# Redesigning an antibody Fv against an AraC-family regulator

The target is an AraC-family transcriptional regulator from a Synechococcus strain.

Target sequence: MDDLGRTIFSSRSSISQSCREQVGIGPMALLKQIRLQQVHHALRHREKRQLLACDTVQEVANHFGFHSRNHFARDYRNLFGEAPRQTLARSAA

Starting Fv, numbered sequentially along each chain: VH: QVQLVQSGAEVKKPGSSVKVSCKASGGSIRFSLFSWVRQAPGQGLEWMGGIDPEPGIANYAQKFQGRVTITADESTSTAYMELSSLRSEDTAVYYCAREVYIPSTGQLKIIWGQGTMVTVSS VL: DIQMTQSPSTLSASVGDRVTITCRASQSVYSSLAWYQQKPGKAPKLLIYKASTLQSGVPSRFSGSGSGTEFTLTISSLQPDDFATYYCQQLGSPIATFGGGTKVEIK

Computed backbone of the complex, before any changes:
């Protein structure tokens, strides 16, 4: 754990500091998980997408550092059990 | 009318900490992004970090990692920045900025606070 | 962190001139780029967001273009009120970065 490892993660949704540090898994794996949760949150909430000036799944993913569509889609589905477009479609309903 | 009002100027000694507040008007900060930006005398703008108040995730520029803590309190509509282990080169004006989506106009706005002068001297 | 290189650092111009300021990002930020104007003793003022969208209340002589890594702010006909320092800011990641600034001075 480096300078960011002092951040206490009580839950993934309650993180108040940089996502570079982690407890119980490798630093890069925790950061990726946190960024995927941020993507999921933005896809669910139009207001969040408006703040980011993002309209599409690709734009939201790019903002949070996911630049490979195929890797992102697989990782997202593995974590949330659905495709990113499915999450987005529910917010549009 | 969205406004940001920051706490007053501070004079600090090296090695101490400062906590600057930024109170937002105009309702809930739930759908806002807050940033802290500083500007040393005669220098450019330097982004320090930011927070998404819901879900409370903060991100920090690498330069300030380990010394800066950014938080938000939705109940008081206030964001905070605390900078520790102060040095003379931390003397600067510290701005908060709020990115907000205004549903009634459909516009994205970035609103800046008035700035807080922090002077670090022995 | 994504680095932003802004040029020129200083620009001398006359009223009526076309002014062009550029920013280059160390990696693609797609269209997530804002431009600010700052006058001495004041907070920055947003001019343009998402590379080319003019903020409401900003005169139409200001325009922005670019995507990916290369971005341009243009003032089509410089006015006396436009002598100021200009900054780009990338917003393409959770960690934002400003360019070094361009001071536009009277010739």
């Amino acid at each position: 754990m480096d300078d960011l490892g002092r951040t206490i993660f009580s839950s993934r949704s309650s993180i108040s500091q940089s996502c570079r540090e982690q407890v119980g898994i490798g630093p890069m794996a925790l950061l990726k998980q946190i960024r995927l949760q941020q993507v999921h949150h933005a896809l669910r909430h139009r207001e969040k997408r408006q703040l980011l000036a993002c309209d599409t799944v690709q734009e939201v993913a790019n903002h949070f550092g996911f630049h490979s569509r195929n890797h992102f889609a697989r990782d997202y589905r593995n974590l949330f059990g659905e495709a990113p477009r499915q999450t987005l479609a529910r917010s549009a309903a | 009318q969205v406004q940001l009002v920051q706490s007053g100027a501070e004079v600090k000694k090296p090695g101490s900490s400062v906590k600057v507040s930024c109170k937002a008007s105009g309702g809930s900060i739930r759908f806002s992004l807050f940033s802290w930006v500083r500007q040393a005398p005669g220098q450019g703008l330097e982004w320090m970090g930011g927070i998404d108040p819901e879900p409370g995730i903060a991100n920090y520029a690498q330069k300030f990692q380990g010394r800066v803590t950014i938080t938000a309190d939705e109940s008081t509509s206030t964001a905070y920045m605390e900078l520790s282990s102060l040095r003379s080169e931390d003397t600067a004006v510290y701005y908060c900025a709020r990115e907000v989506y205004i549903p009634s106009t459909g516009q994205l706005k970035i609103i800046w606070g008035q700035g807080t002068m922090v002077t670090v001297s022995s | 962190d994504i680095q932003m290189t802004q040029s020129p650092s200083t620009l001398s111009a006359s009223v009526g001139d076309r002014v062009t300021i550029t920013c280059r990002a160390s990696q693609s930020v797609y269209s997530s780029l804002a431009w600010y104007q700052q006058k001495p003793g004041k907070a920055p003022k947003l001019l343009i967001y998402k590379a080319s969208t003019l903020q409401s209340g900003v005169p139409s002589r200001f325009s922005g273009s670019g995507s990916g890594t290369e971005f341009t702010l243009t003032i089509s006909s410089l006015q006396p009120d436009d002598f100021a320092t200009y900054y780009c800011q990338q917003l393409g990641s959770p960690i934002a970065t400003f360019g070094g600034g361009t001071k536009v001075e009277i010739k």

All structures and binding effects here are computed, not measured.

## Mutant 1

Heavy-chain R30S/S32E is predicted to weaken binding greatly. In CDR-H1, the backbone of R30 hydrogen-bonds to target K48, while S32 grazes target L51. A carboxylate beside that leucine may be unwelcome, but the mutant cannot be placed reliably, so the cause is uncertain.

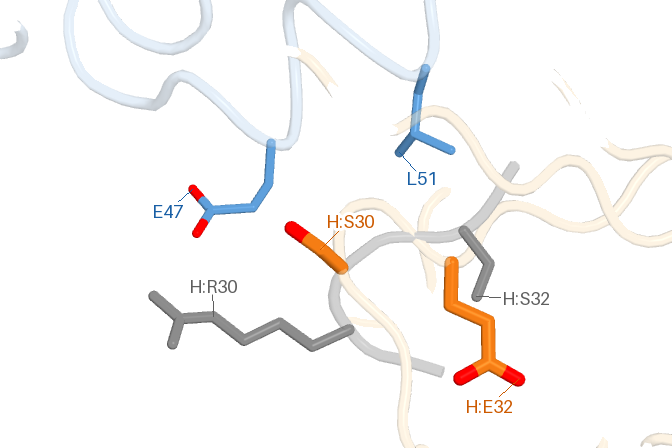
Heavy-chain R30S/S32E near target E47 and L51, with old side chains gray, new ones orange and target residues blue. The close-ups each come from a single predicted structure, whose polar contacts are dashed; the text counts only contacts that most of the models share.

## Mutant 2

With heavy-chain N59R/Y101D, predicted binding weakens sharply. Originally N59 hydrogen-bonds to target R35 and Y101 rests against target Q50. No dependable pose emerges, though an arginine facing R35 and the loss of an aromatic ring are both plausible costs.

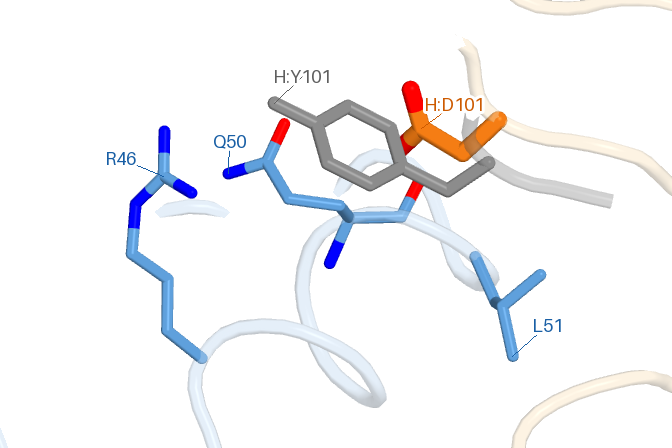
Heavy-chain Y101D beside target R46, Q50 and L51.

## Mutant 3

Pairing heavy-chain D52T with light-chain S93K is predicted to weaken binding severely. Threonine cannot reproduce the salt bridge from D52 to target K48, and lysine adds bulk and charge where S93 only brushes target H63. The new contacts are too uncertain to read, and the starting design remains the current lead.

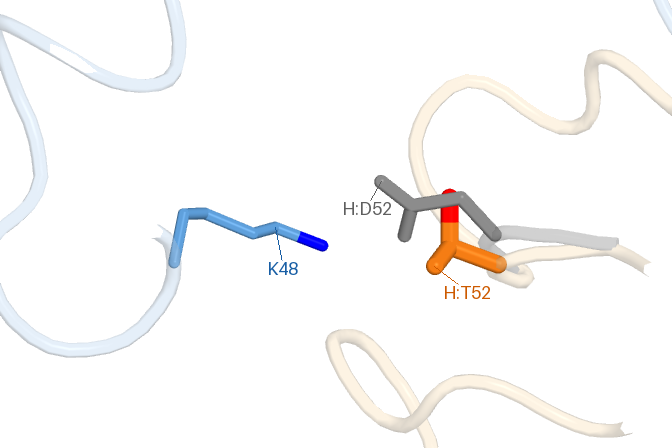
Heavy-chain D52T with target K48.

## Mutant 4

Heavy-chain E99R with light-chain L91S is predicted to strengthen binding greatly, and becomes the current lead. In CDR-H3, E99 simply lies against target L51, whereas arginine also donates a hydrogen bond to its backbone, something a carboxylate cannot do. S91 keeps the main-chain hydrogen bond to target H63. The pose shifts, and heavy-chain R30 releases target K48. The arginine's bond is a likely contributor, but neither replacement is tested alone.

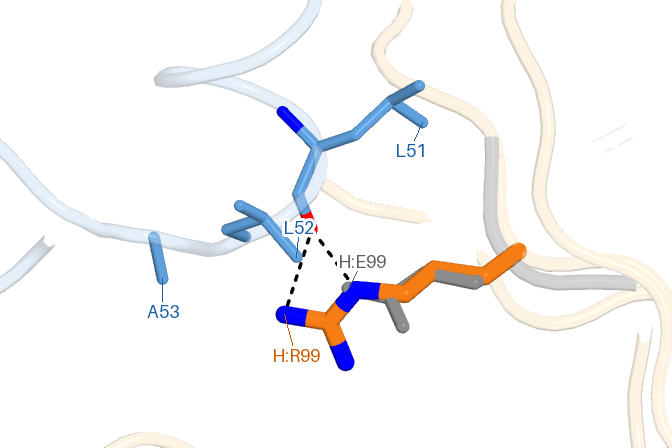
Heavy-chain E99R beside target L51, L52 and A53.

## Mutant 5

Combining heavy-chain F31H/N59H with light-chain Q27Y/G92Y weakens predicted binding. Both tyrosines hydrogen-bond to target H67, but in the shifted pose light-chain Y30 loses its own bond there. The histidines give up F31's packing against target E47 and N59's hydrogen bond to target R35, so the additions apparently fail to cover the losses.

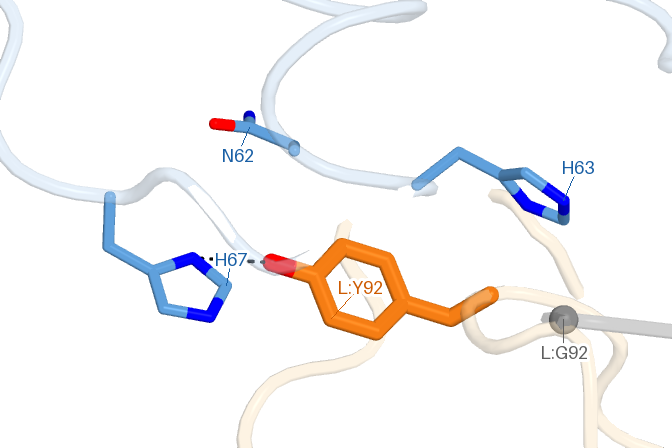
Light-chain G92Y near target N62, H63 and H67.

## Mutant 6

For heavy-chain I57Q/R99W, the prediction is much weaker binding. Glutamine loosens the contact I57 makes with target Q38, and tryptophan merely skims target L51, without the backbone hydrogen bond. Light-chain bonds to target A53 and H67 also go. Bulk at position 99 seems a poor substitute for arginine's flexible reach.

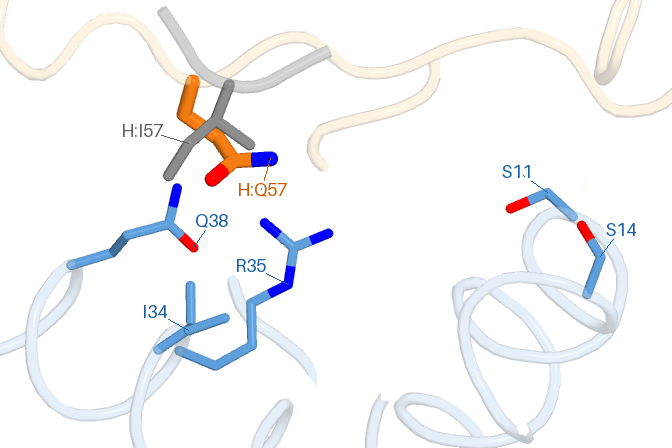
Heavy-chain I57Q near target I34, R35 and Q38.

## Mutant 7

Heavy-chain S32K/A58I plus light-chain Y30F/S93T is expected to weaken binding. Lacking the hydroxyl, F30 loses the bond to target H67 and settles against target Q58, E59 and N62. The other three replacements make only glancing contact. As the pose moves, light-chain K50 loses its bonds to target A53 and E59, which may be the greater cost.

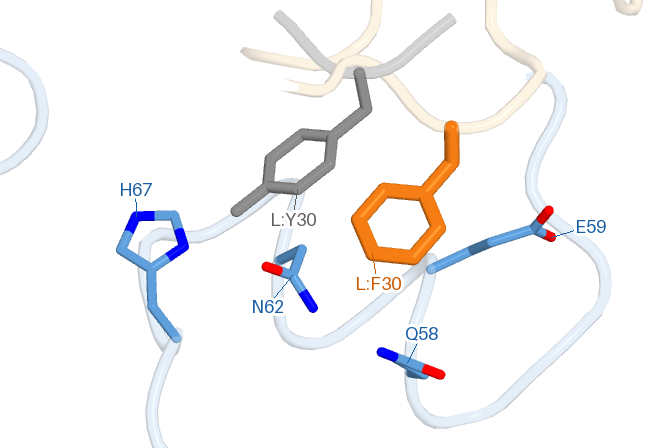
Light-chain Y30F with target Q58, E59, N62 and H67.

## Mutant 8

Light-chain Y30T/K50N is predicted to weaken binding. K50, in CDR-L2, forms salt bridges with target D55 and E59 and hydrogen-bonds to the backbone of target A53. The shorter, neutral asparagine does none of this. Threonine likewise loses the ring's contacts with target N62 and H67, so both length and charge probably matter here.

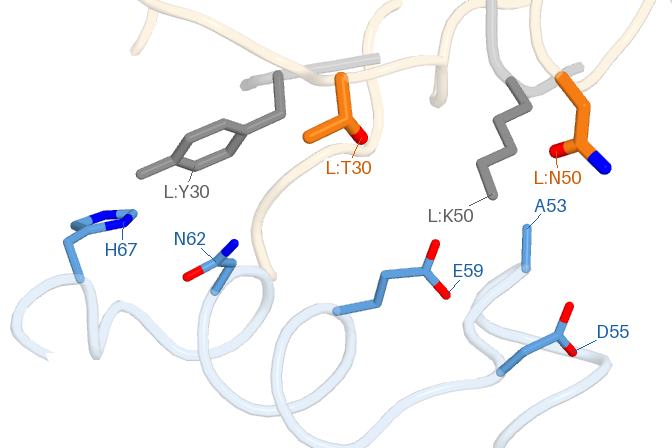
Light-chain Y30T/K50N with target A53, D55, E59, N62 and H67.

## Mutant 9

With heavy-chain F31K and light-chain T53R, predicted binding strengthens, and this mutant becomes the current lead. K31 turns a packing contact with target E47 into a salt bridge, and R53 pairs with target D55 where threonine has no steady partner. Both put positive charge beside an acid, a plausible source of the gain. The pose shifts, and light-chain Y30 leaves target H67, suggesting that contact is dispensable.

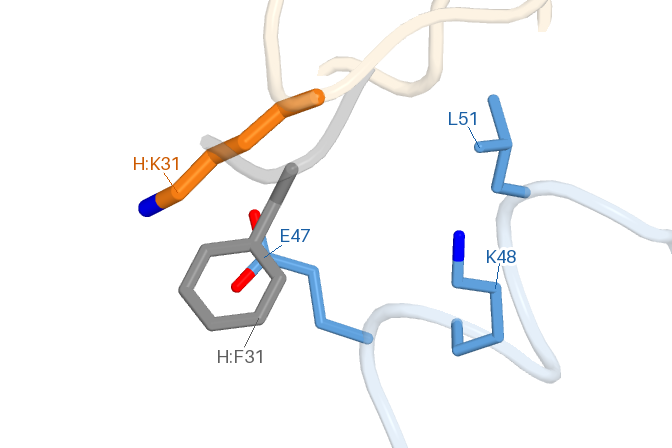
Heavy-chain F31K beside target E47, K48 and L51.

## Mutant 10

Heavy-chain P53V/N59D together with light-chain Y30F/P94I is predicted to strengthen binding, and all four pass into the current lead. D59 converts what is by now a faint contact with target R35 into a salt bridge. In CDR-L3, I94 has the amide hydrogen that proline lacks, and both it and light-chain G92 now hydrogen-bond to target H63, backbone to backbone.

F30 keeps the tyrosine's packing, V53 has no steady contact, and heavy-chain K31 loses its bridge to target E47. D59 and I94 look the likeliest contributors, though their effects cannot be separated.

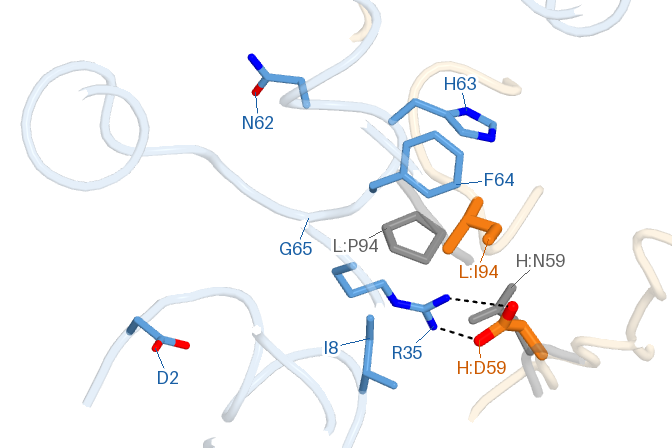
Light-chain P94I and heavy-chain N59D near target R35, H63 and F64.

## Mutant 11

Heavy-chain I57D/P103T weakens binding in the prediction. D57 trades packing against target Q38 for a hydrogen bond, and T103 loses the proline's contact with target E47. Heavy-chain K31 regains its salt bridge, but heavy-chain L108 comes off target L51. The polar gains seem not to repay the lost packing.

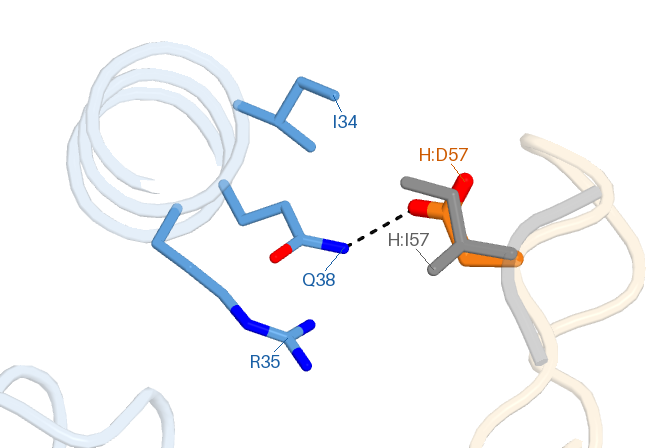
Heavy-chain I57D beside target I34, R35 and Q38.

## Mutant 12

Introducing heavy-chain D52E/D59N/I110T and light-chain R53T is predicted to weaken binding. E52 preserves the bridge to target K48, and position 110 has no steady contact either way. Suspicion falls on the two reversions: N59 offers target R35 only a hydrogen bond, and T53 abandons target D55. Light-chain K50 also loses its bonds to target A53 and E59.

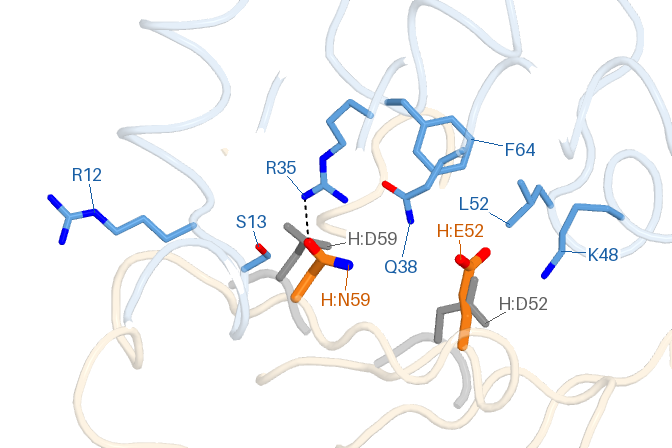
Heavy-chain D52E/D59N with target R35, Q38 and K48.

## Mutant 13

Heavy-chain E54L/D59K/Y101R with light-chain S91T gives weaker predicted binding. R101 retains the tyrosine's packing and adds a hydrogen bond to target Q50, T91 keeps its backbone bond, and L54 loses only marginal contacts. In the shifted pose, K59 hydrogen-bonds to target H63 and the bridge to target R35 is gone, making that charge reversal the likeliest liability.

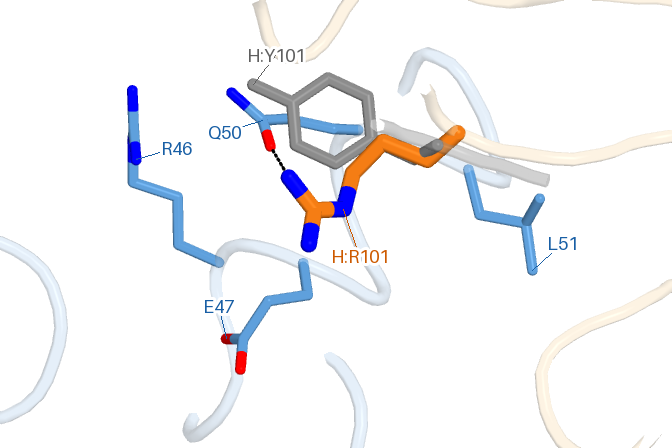
Heavy-chain Y101R near target R46, E47, Q50 and L51.

## Mutant 14

When heavy-chain L33Y joins light-chain F30R/S31E/G92A, binding is predicted to weaken. Y33 loses the leucine's close fit against target L51. Light-chain R30 hydrogen-bonds to target Q58 but sits near target R69, while E31 approaches target E59, creating two probable repulsions. A92 maintains the backbone pairing with target H63.

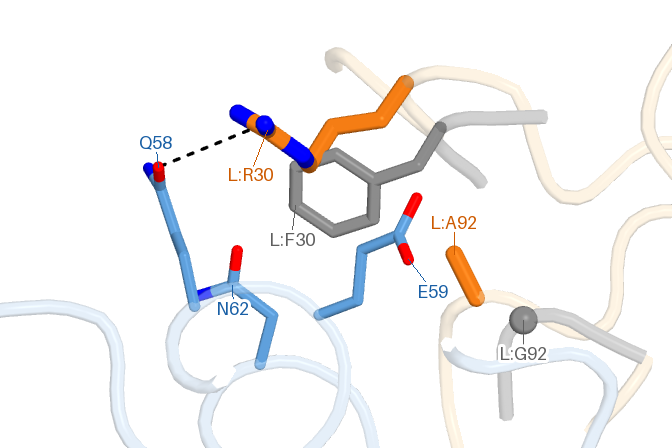
Light-chain F30R/G92A with target Q58, E59 and N62.

## Mutant 15

Heavy-chain K31Y/D59N/R99E plus light-chain F30Y is predicted to weaken binding drastically. There is no trustworthy pose to inspect, but the replacements remove the charge that pairs with target R35 and the donor to the backbone of target L51. Those losses probably outweigh changing the lightly engaged K31 or restoring a hydroxyl to F30.

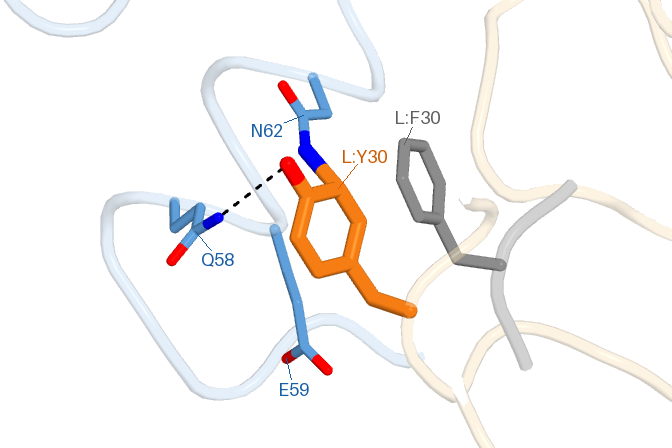
Light-chain F30Y beside target Q58, E59 and N62.

## Mutant 16

With heavy-chain K31T/I57Y, modelled binding weakens. Position 31 grazes target L51 as before, while Y57 keeps the packing against target Q38 and extends it to target I34. The contacts do not explain the decline.

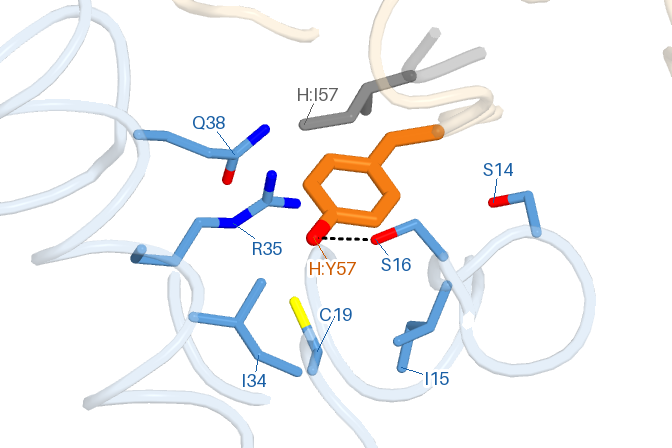
Heavy-chain I57Y near target I34, R35 and Q38.

## Mutant 17

Heavy-chain K31F/V100T is predicted to weaken binding. Both positions only brush target L51 before and after, so the contacts offer no clear cause. As in mutant 16, removing K31 might sacrifice a longer-range attraction to target E47.

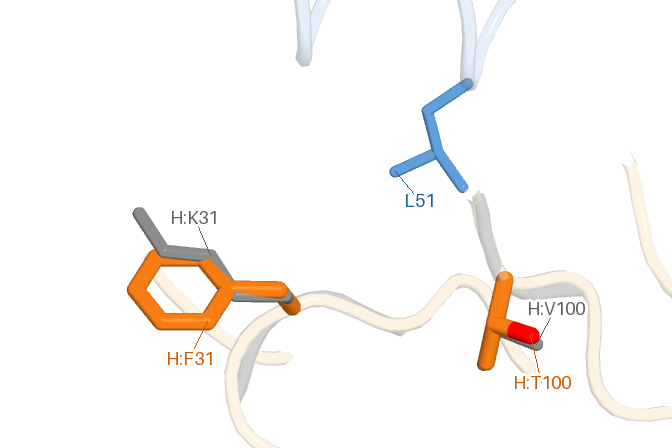
Heavy-chain K31F/V100T with target L51.

## The final design and what the target wants

Mutant 10 is the best overall, with much stronger predicted binding than the start. It carries heavy-chain F31K/P53V/N59D/E99R and light-chain Y30F/T53R/L91S/P94I.

Final sequence: VH: QVQLVQSGAEVKKPGSSVKVSCKASGGSIRKSLFSWVRQAPGQGLEWMGGIDVEPGIADYAQKFQGRVTITADESTSTAYMELSSLRSEDTAVYYCARRVYIPSTGQLKIIWGQGTMVTVSS VL: DIQMTQSPSTLSASVGDRVTITCRASQSVFSSLAWYQQKPGKAPKLLIYKASRLQSGVPSRFSGSGSGTEFTLTISSLQPDDFATYYCQQSGSIIATFGGGTKVEIK

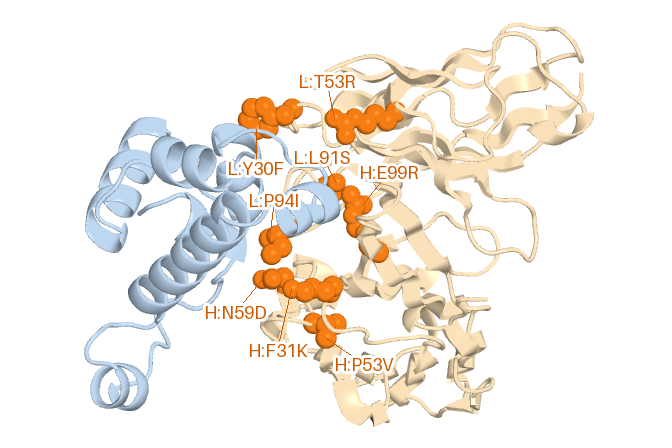
The final complex, with the target pale blue, the binder pale orange and side chains that differ from the start as orange spheres.

The predictions favor complementary charges, although every mutant combines replacements and individual roles remain inferences. Acids at heavy-chain 52 and 59 meet target K48 and R35, while bases at light-chain 50 and 53 cover the patch formed by target D55 and E59. Around target L51, the predictions favor packing from heavy-chain L33, Y101 and L108, with an arginine at heavy-chain 99 reaching its backbone.

Elsewhere, the preferred design has isoleucine at heavy-chain 57 against target Q38, an aromatic ring at light-chain 30, and light-chain I94 against target F64, with the CDR-L3 backbone bonded to target H63. The predictions argue against placing like charges together, shortening the long basic side chains, or giving up established packing for an extra hydrogen bond.